Interviewer: This site on YfcL, a protein from Vibrionaceae, is mostly helical and mixes acidic side chains with hydrophobic ones. How does an antibody Fv cover the greasy parts without leaving buried charges unpaired?

The target is: MIQEYEEKILDLIDAMVETASDDELFASGYLRGHISLAAADCEQEGMDEVATLKARVDESLKSNANELNPSDQVLVRNFWASLQEQAG

The starting heavy and light chains are: VH: EVQLVESGGGLVQPGGSLRLSCAASGFTSDDNLMHWVRQAPGKGLEWVARIVIAYGATRYADSVKGRFTISADTSKNTAYLQMNSLRAEDTAVYYCSRMDLSLPQRVEVWGQGTLVTVSS VL: DIQMTQSPSSLSASVGDRVTITCRASQDISNSLAWYQQKPGKAPKLLIYSADYLESGVPSRFSGSRSGTDFTLTISSLQPEDFATYYCQQRYSALVTFGQGTKVEIK

Designer: That is the problem each variant faces against the incumbent, the best design so far. Every structure and binding effect here is computed, not measured. Numbering runs sequentially along each chain, without an antibody numbering scheme.

Interviewer: Does heavy-chain Leu103His, in CDR-H3, raise binding?

Designer: It is predicted to, and this variant becomes the incumbent. Both leucine and histidine only graze target Phe26, and light-chain Tyr49 loses its hydrogen bond to target Asn69, so the contacts don't explain the gain.

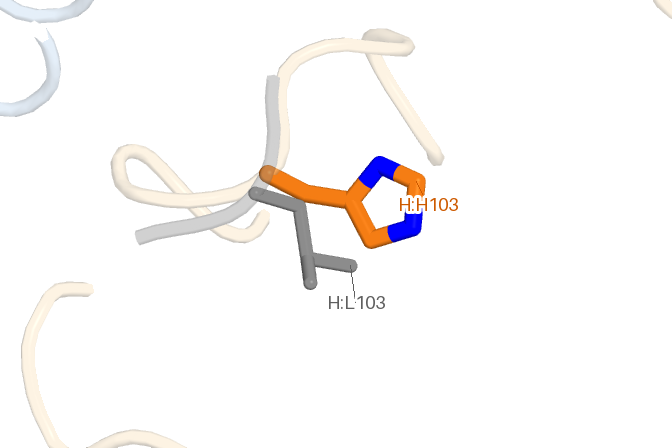
Heavy-chain Leu103His, with the old side chain gray and the new one orange; target residues, blue in these close-ups, are too distant to appear here. Throughout, dashed lines are the polar contacts of just the one model drawn; the text follows the consensus of the predictions, so the two can differ.

Interviewer: Explain what light-chain Asn31Gly does to binding.

Designer: It leaves predicted binding about the same, so the incumbent stays. This CDR-L1 asparagine only brushes target Ser71, and glycine gives up that contact at little apparent cost.

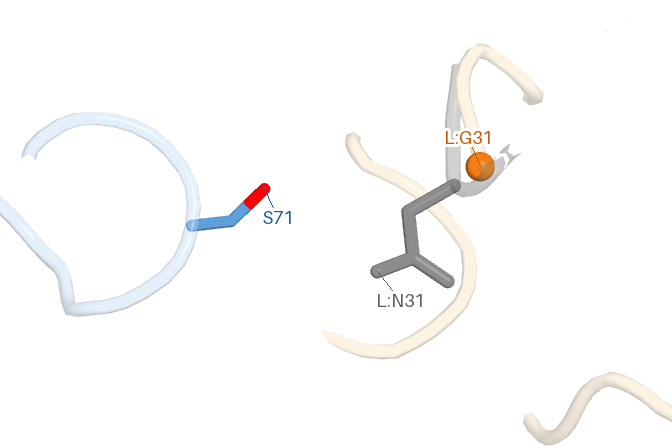
Light-chain Asn31Gly beside target Ser71.

Interviewer: Weaker or stronger with heavy-chain Arg50Asn?

Designer: Weaker, by prediction, so arginine stays. From CDR-H2 it forms a salt bridge with target Asp22 and hydrogen bonds to the backbone of target Val17, Glu18 and Ala20. Asparagine, short and neutral, keeps none of these. Heavy-chain Arg59 takes over the bonds to Val17 and Ala20, but stops packing against Glu18 and doesn't replace the salt bridge.

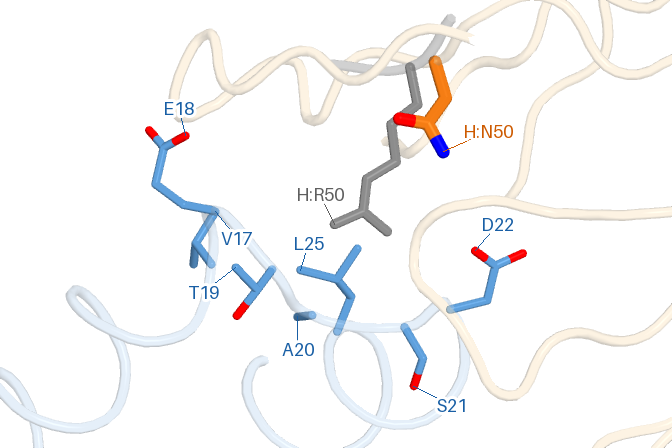
Heavy-chain Arg50Asn with target residues Val17 through Asp22 and Leu25.

Interviewer: What happens to binding in the heavy-chain Val107Ala variant?

Designer: It is expected to go up, giving a new incumbent. Neither side chain at this CDR-H3 position makes steady contact with the target, but light-chain Tyr49 recovers its hydrogen bond to target Asn69. A smaller residue may let the loop settle differently.

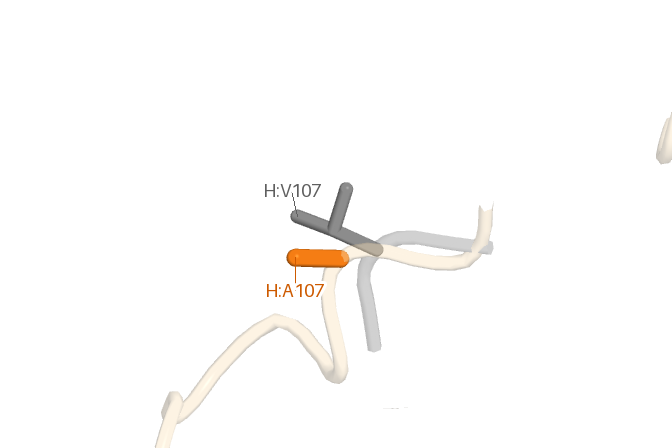
Heavy-chain Val107Ala, with no target residue near enough to draw.

Interviewer: Does going back with heavy-chain His103Leu raise binding?

Designer: It doesn't; it lowers predicted binding, and histidine is kept. Again both residues just skim target Phe26. The preference for histidine holds with either valine or alanine at heavy-chain position 107, though its cause remains unclear.

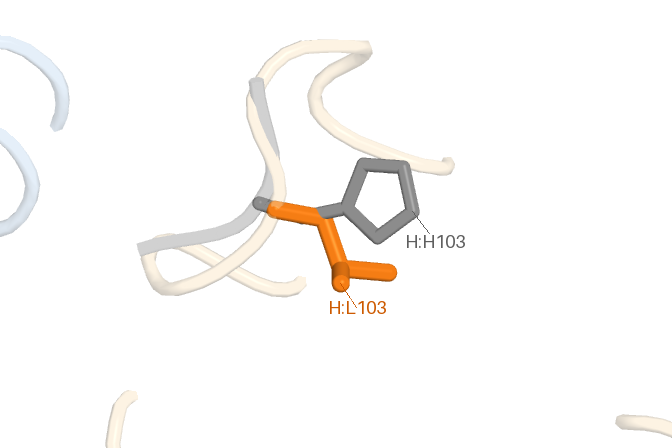
Heavy-chain His103Leu, with no target residue within drawing range.

Interviewer: What does heavy-chain Pro104Ser do?

Designer: It impairs modelled binding and is dropped. Proline and serine both rest against target Glu67, so no lost contact accounts for it. Proline's ring restricts the backbone, and I infer that it helps CDR-H3 hold its shape.

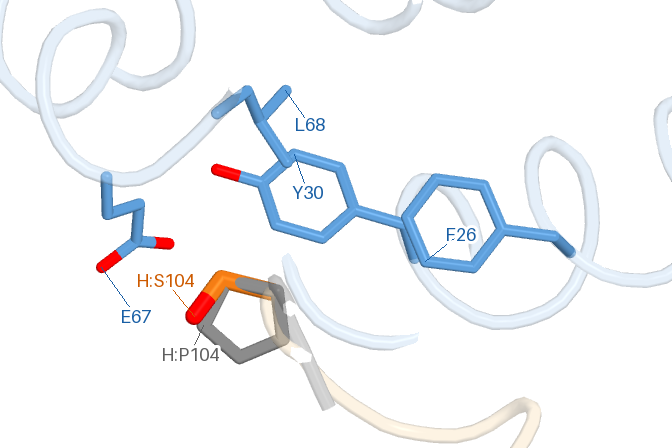
Heavy-chain Pro104Ser near target Phe26, Tyr30, Glu67 and Leu68.

Interviewer: Is the binder weaker or stronger with light-chain Tyr53Lys?

Designer: Weaker in the prediction, so tyrosine remains. Its ring in CDR-L2 lies against Asn69 and Pro70 of the target, whereas lysine only glances off Asn69 and Ser71. A broad, flat side chain seems to suit this patch better than a flexible, charged one, even on an acidic protein.

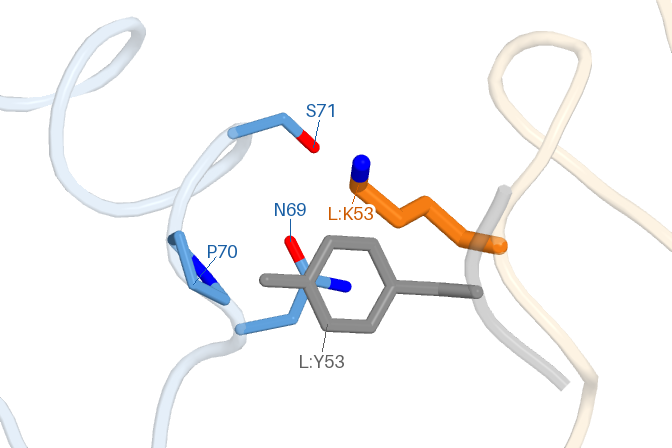
Light-chain Tyr53Lys facing target Asn69, Pro70 and Ser71.

Interviewer: What happens with heavy-chain Val52Pro?

Designer: Predicted binding falls sharply, and the incumbent stands. Valine makes hydrophobic contact with target Val17 and Leu25; proline has no stable contact. Its CDR-H2 neighbours suffer too: heavy-chain Arg50 loses its backbone bond to target Glu18, while heavy-chain Tyr55 and Arg59 stop packing against target Asp14 and Glu18, respectively. Proline lacks a backbone NH and may distort the strand that positions them.

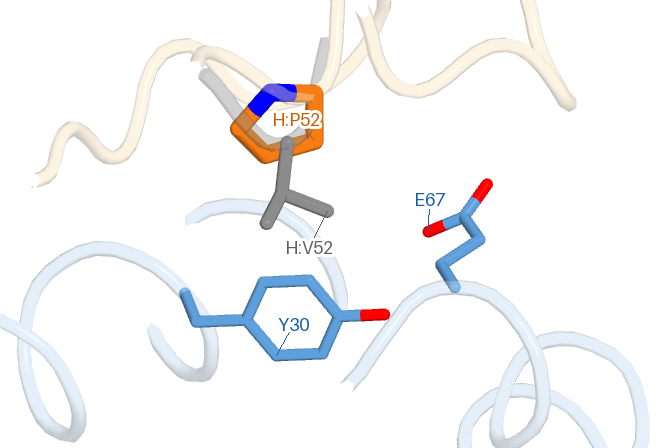
Heavy-chain Val52Pro, with the old binder laid onto the new pose and target Tyr30 and Glu67 drawn.

Interviewer: Does heavy-chain Arg106Tyr raise binding?

Designer: No, it is predicted to lower it greatly, so it is discarded. This CDR-H3 arginine forms salt bridges with target Asp23 and Asp72 while lying against target Phe26. Tyrosine has bulk but no positive charge, and holds none of those contacts. Heavy-chain Arg50 also loses its links to target Asp22 and Val17, and heavy-chain Gln105 its bond to the backbone of target Glu67.

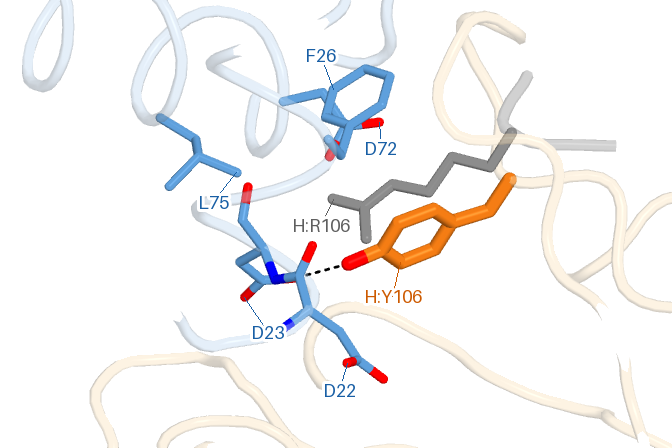
Heavy-chain Arg106Tyr among target Asp22, Asp23, Phe26, Asp72 and Leu75.

Interviewer: Explain the effect of heavy-chain Arg106Thr.

Designer: It severely impairs predicted binding, and arginine stays. Threonine is too short to span the two target aspartates and cannot offset their charge. The complex has no reliable modelled arrangement, so I can't describe new contacts.

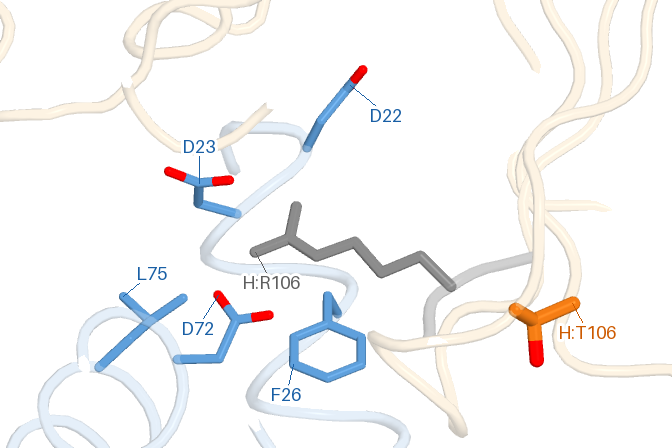
Heavy-chain Arg106Thr laid onto the earlier design's pose, with target Asp22, Asp23, Phe26, Asp72 and Leu75.

Interviewer: Weaker or stronger with heavy-chain Ala54Leu + light-chain Ser93Lys?

Designer: Stronger, as computed, and both enter the incumbent. In CDR-H2, leucine just reaches target Arg32, where alanine has no steady contact. In CDR-L3, lysine grazes target Ser21, as serine does. Light-chain Asn31 also gains a hydrogen bond to target Ser71. Extra surface or positive charge might help, but the substitutions arrive together and neither can take the credit.

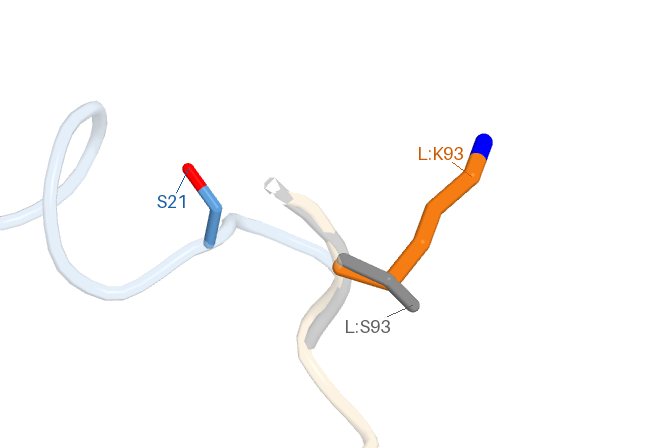
Light-chain Ser93Lys beside target Ser21.

Interviewer: What happens to binding with heavy-chain Asn32Phe?

Designer: It is expected to go down, so asparagine is retained. Neither residue at this CDR-H1 position steadily touches the target. Heavy-chain Arg50 and Met99 actually gain packing against target Leu25 and Asp22, respectively, so the contacts leave the decline unexplained.

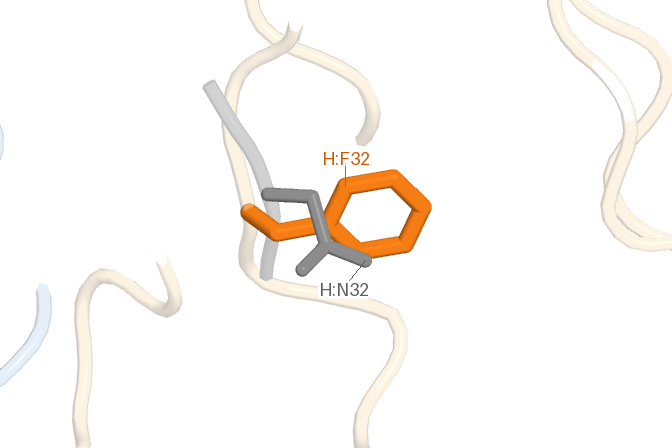
Heavy-chain Asn32Phe, with no target residue close enough to show.

Interviewer: Does heavy-chain Arg106Leu raise binding?

Designer: It doesn't; predicted binding drops steeply, and the incumbent holds. Leucine loses both salt bridges and even the contact with target Phe26, while light-chain Asn31 loses its bond to target Ser71. Aromatic, small polar and aliphatic replacements all do badly, which suggests the site needs arginine's combination of reach and charge.

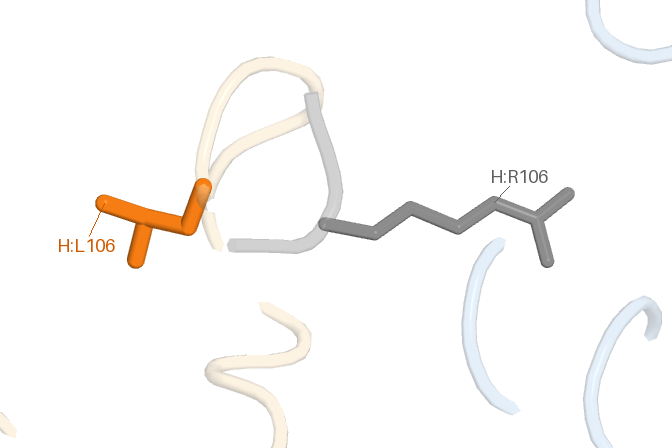
Heavy-chain Arg106Leu, with the old binder laid onto the new pose and no target residue near enough to draw.

Interviewer: What does light-chain Leu95Thr do?

Designer: It leaves modelled binding essentially unchanged and isn't carried forward. Neither side chain at this CDR-L3 position has a lasting contact with the target, which may be why a smaller, more polar residue is tolerated.

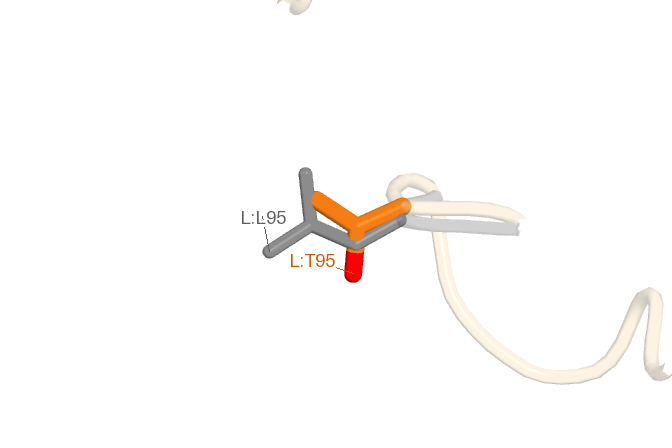
Light-chain Leu95Thr, with no target residue in drawing range.

Interviewer: Weaker or stronger with heavy-chain Pro104Ser + light-chain Leu95Thr?

Designer: Much weaker, by prediction, so neither is kept. Serine still meets target Glu67, and threonine stays clear of the target. Heavy-chain Tyr55 gains a hydrogen bond to target Asp14, but heavy-chain Leu101 loses its backbone-to-backbone bond with target Tyr30, and light-chain Asn31 its bond to target Ser71. The single substitutions point toward the missing proline, yet the larger drop could reflect the pairing or the changed incumbent.

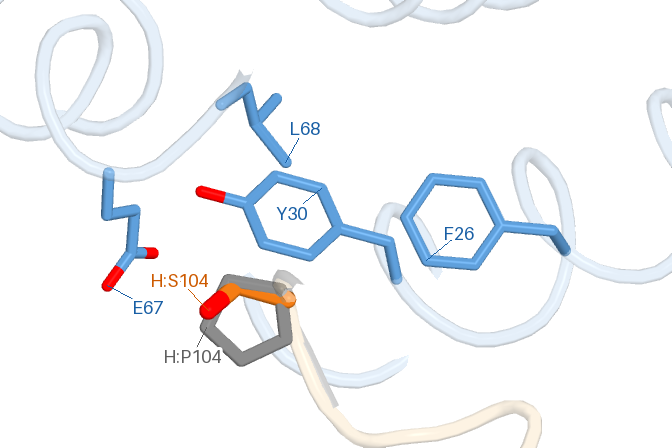
Heavy-chain Pro104Ser in the paired variant, near target Phe26, Tyr30, Glu67 and Leu68.

Interviewer: What happens in the heavy-chain Met34Ala variant?

Designer: Binding is expected to stay put, and so does the incumbent. Neither residue at this CDR-H1 position engages the target. Such a side chain usually points into the antibody's core, so this result says little about folding stability.

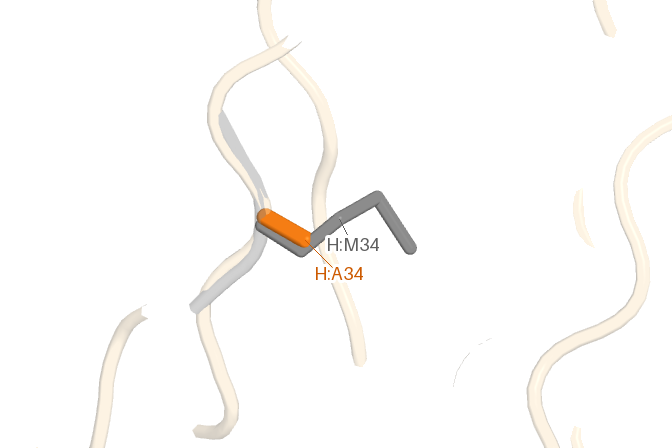
Heavy-chain Met34Ala, with no target residue close enough to appear.

Interviewer: Which design comes out best?

Designer: The one with heavy-chain Ala54Leu + Leu103His + Val107Ala and light-chain Ser93Lys. Its predicted binding is far better than the start's, with moderate confidence in the modelled interface.

Its sequences are: VH: EVQLVESGGGLVQPGGSLRLSCAASGFTSDDNLMHWVRQAPGKGLEWVARIVILYGATRYADSVKGRFTISADTSKNTAYLQMNSLRAEDTAVYYCSRMDLSHPQRAEVWGQGTLVTVSS VL: DIQMTQSPSSLSASVGDRVTITCRASQDISNSLAWYQQKPGKAPKLLIYSADYLESGVPSRFSGSRSGTDFTLTISSLQPEDFATYYCQQRYKALVTFGQGTKVEIK

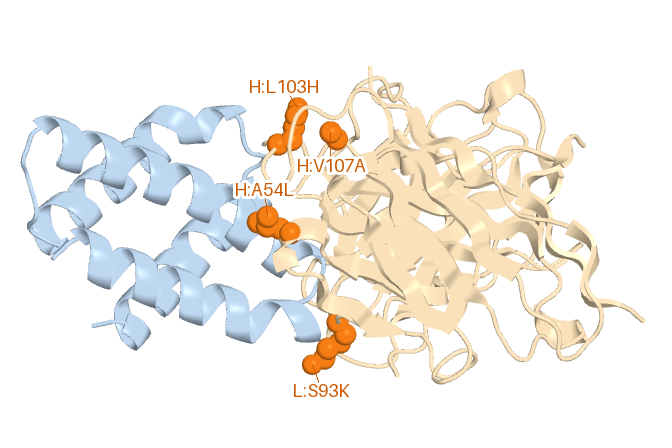
The final complex, with the target pale blue, the binder pale orange and side chains that differ from the start as orange spheres.

Interviewer: So what does this target want from a binder?

Designer: The predictions favor arginines placed against its acidic residues. Heavy-chain Arg106 bridges target Asp23 and Asp72 beside Phe26, and heavy-chain Arg50 pairs with target Asp22 while bonding to the nearby backbone. Heavy-chain His35 and light-chain Ser32 add hydrogen bonds to target Asp22 and Asp23, respectively, though neither is varied here.

Around those charges, the models favor hydrophobic cover: heavy-chain Leu33, Val52 and Leu101 on target Leu25, heavy-chain Tyr55 over target Asp14 and Val17, and light-chain Tyr53 against target Asn69. In heavy-chain CDR-H3 they prefer histidine at 103, proline at 104 and a small alanine at 107. The gains come from positions with little direct contact, so the edges deserve attention.

They argue against neutral replacements for the arginines at heavy-chain 50 and 106, proline at heavy-chain 52, phenylalanine at heavy-chain 32, and trading the light-chain Tyr53 ring for lysine.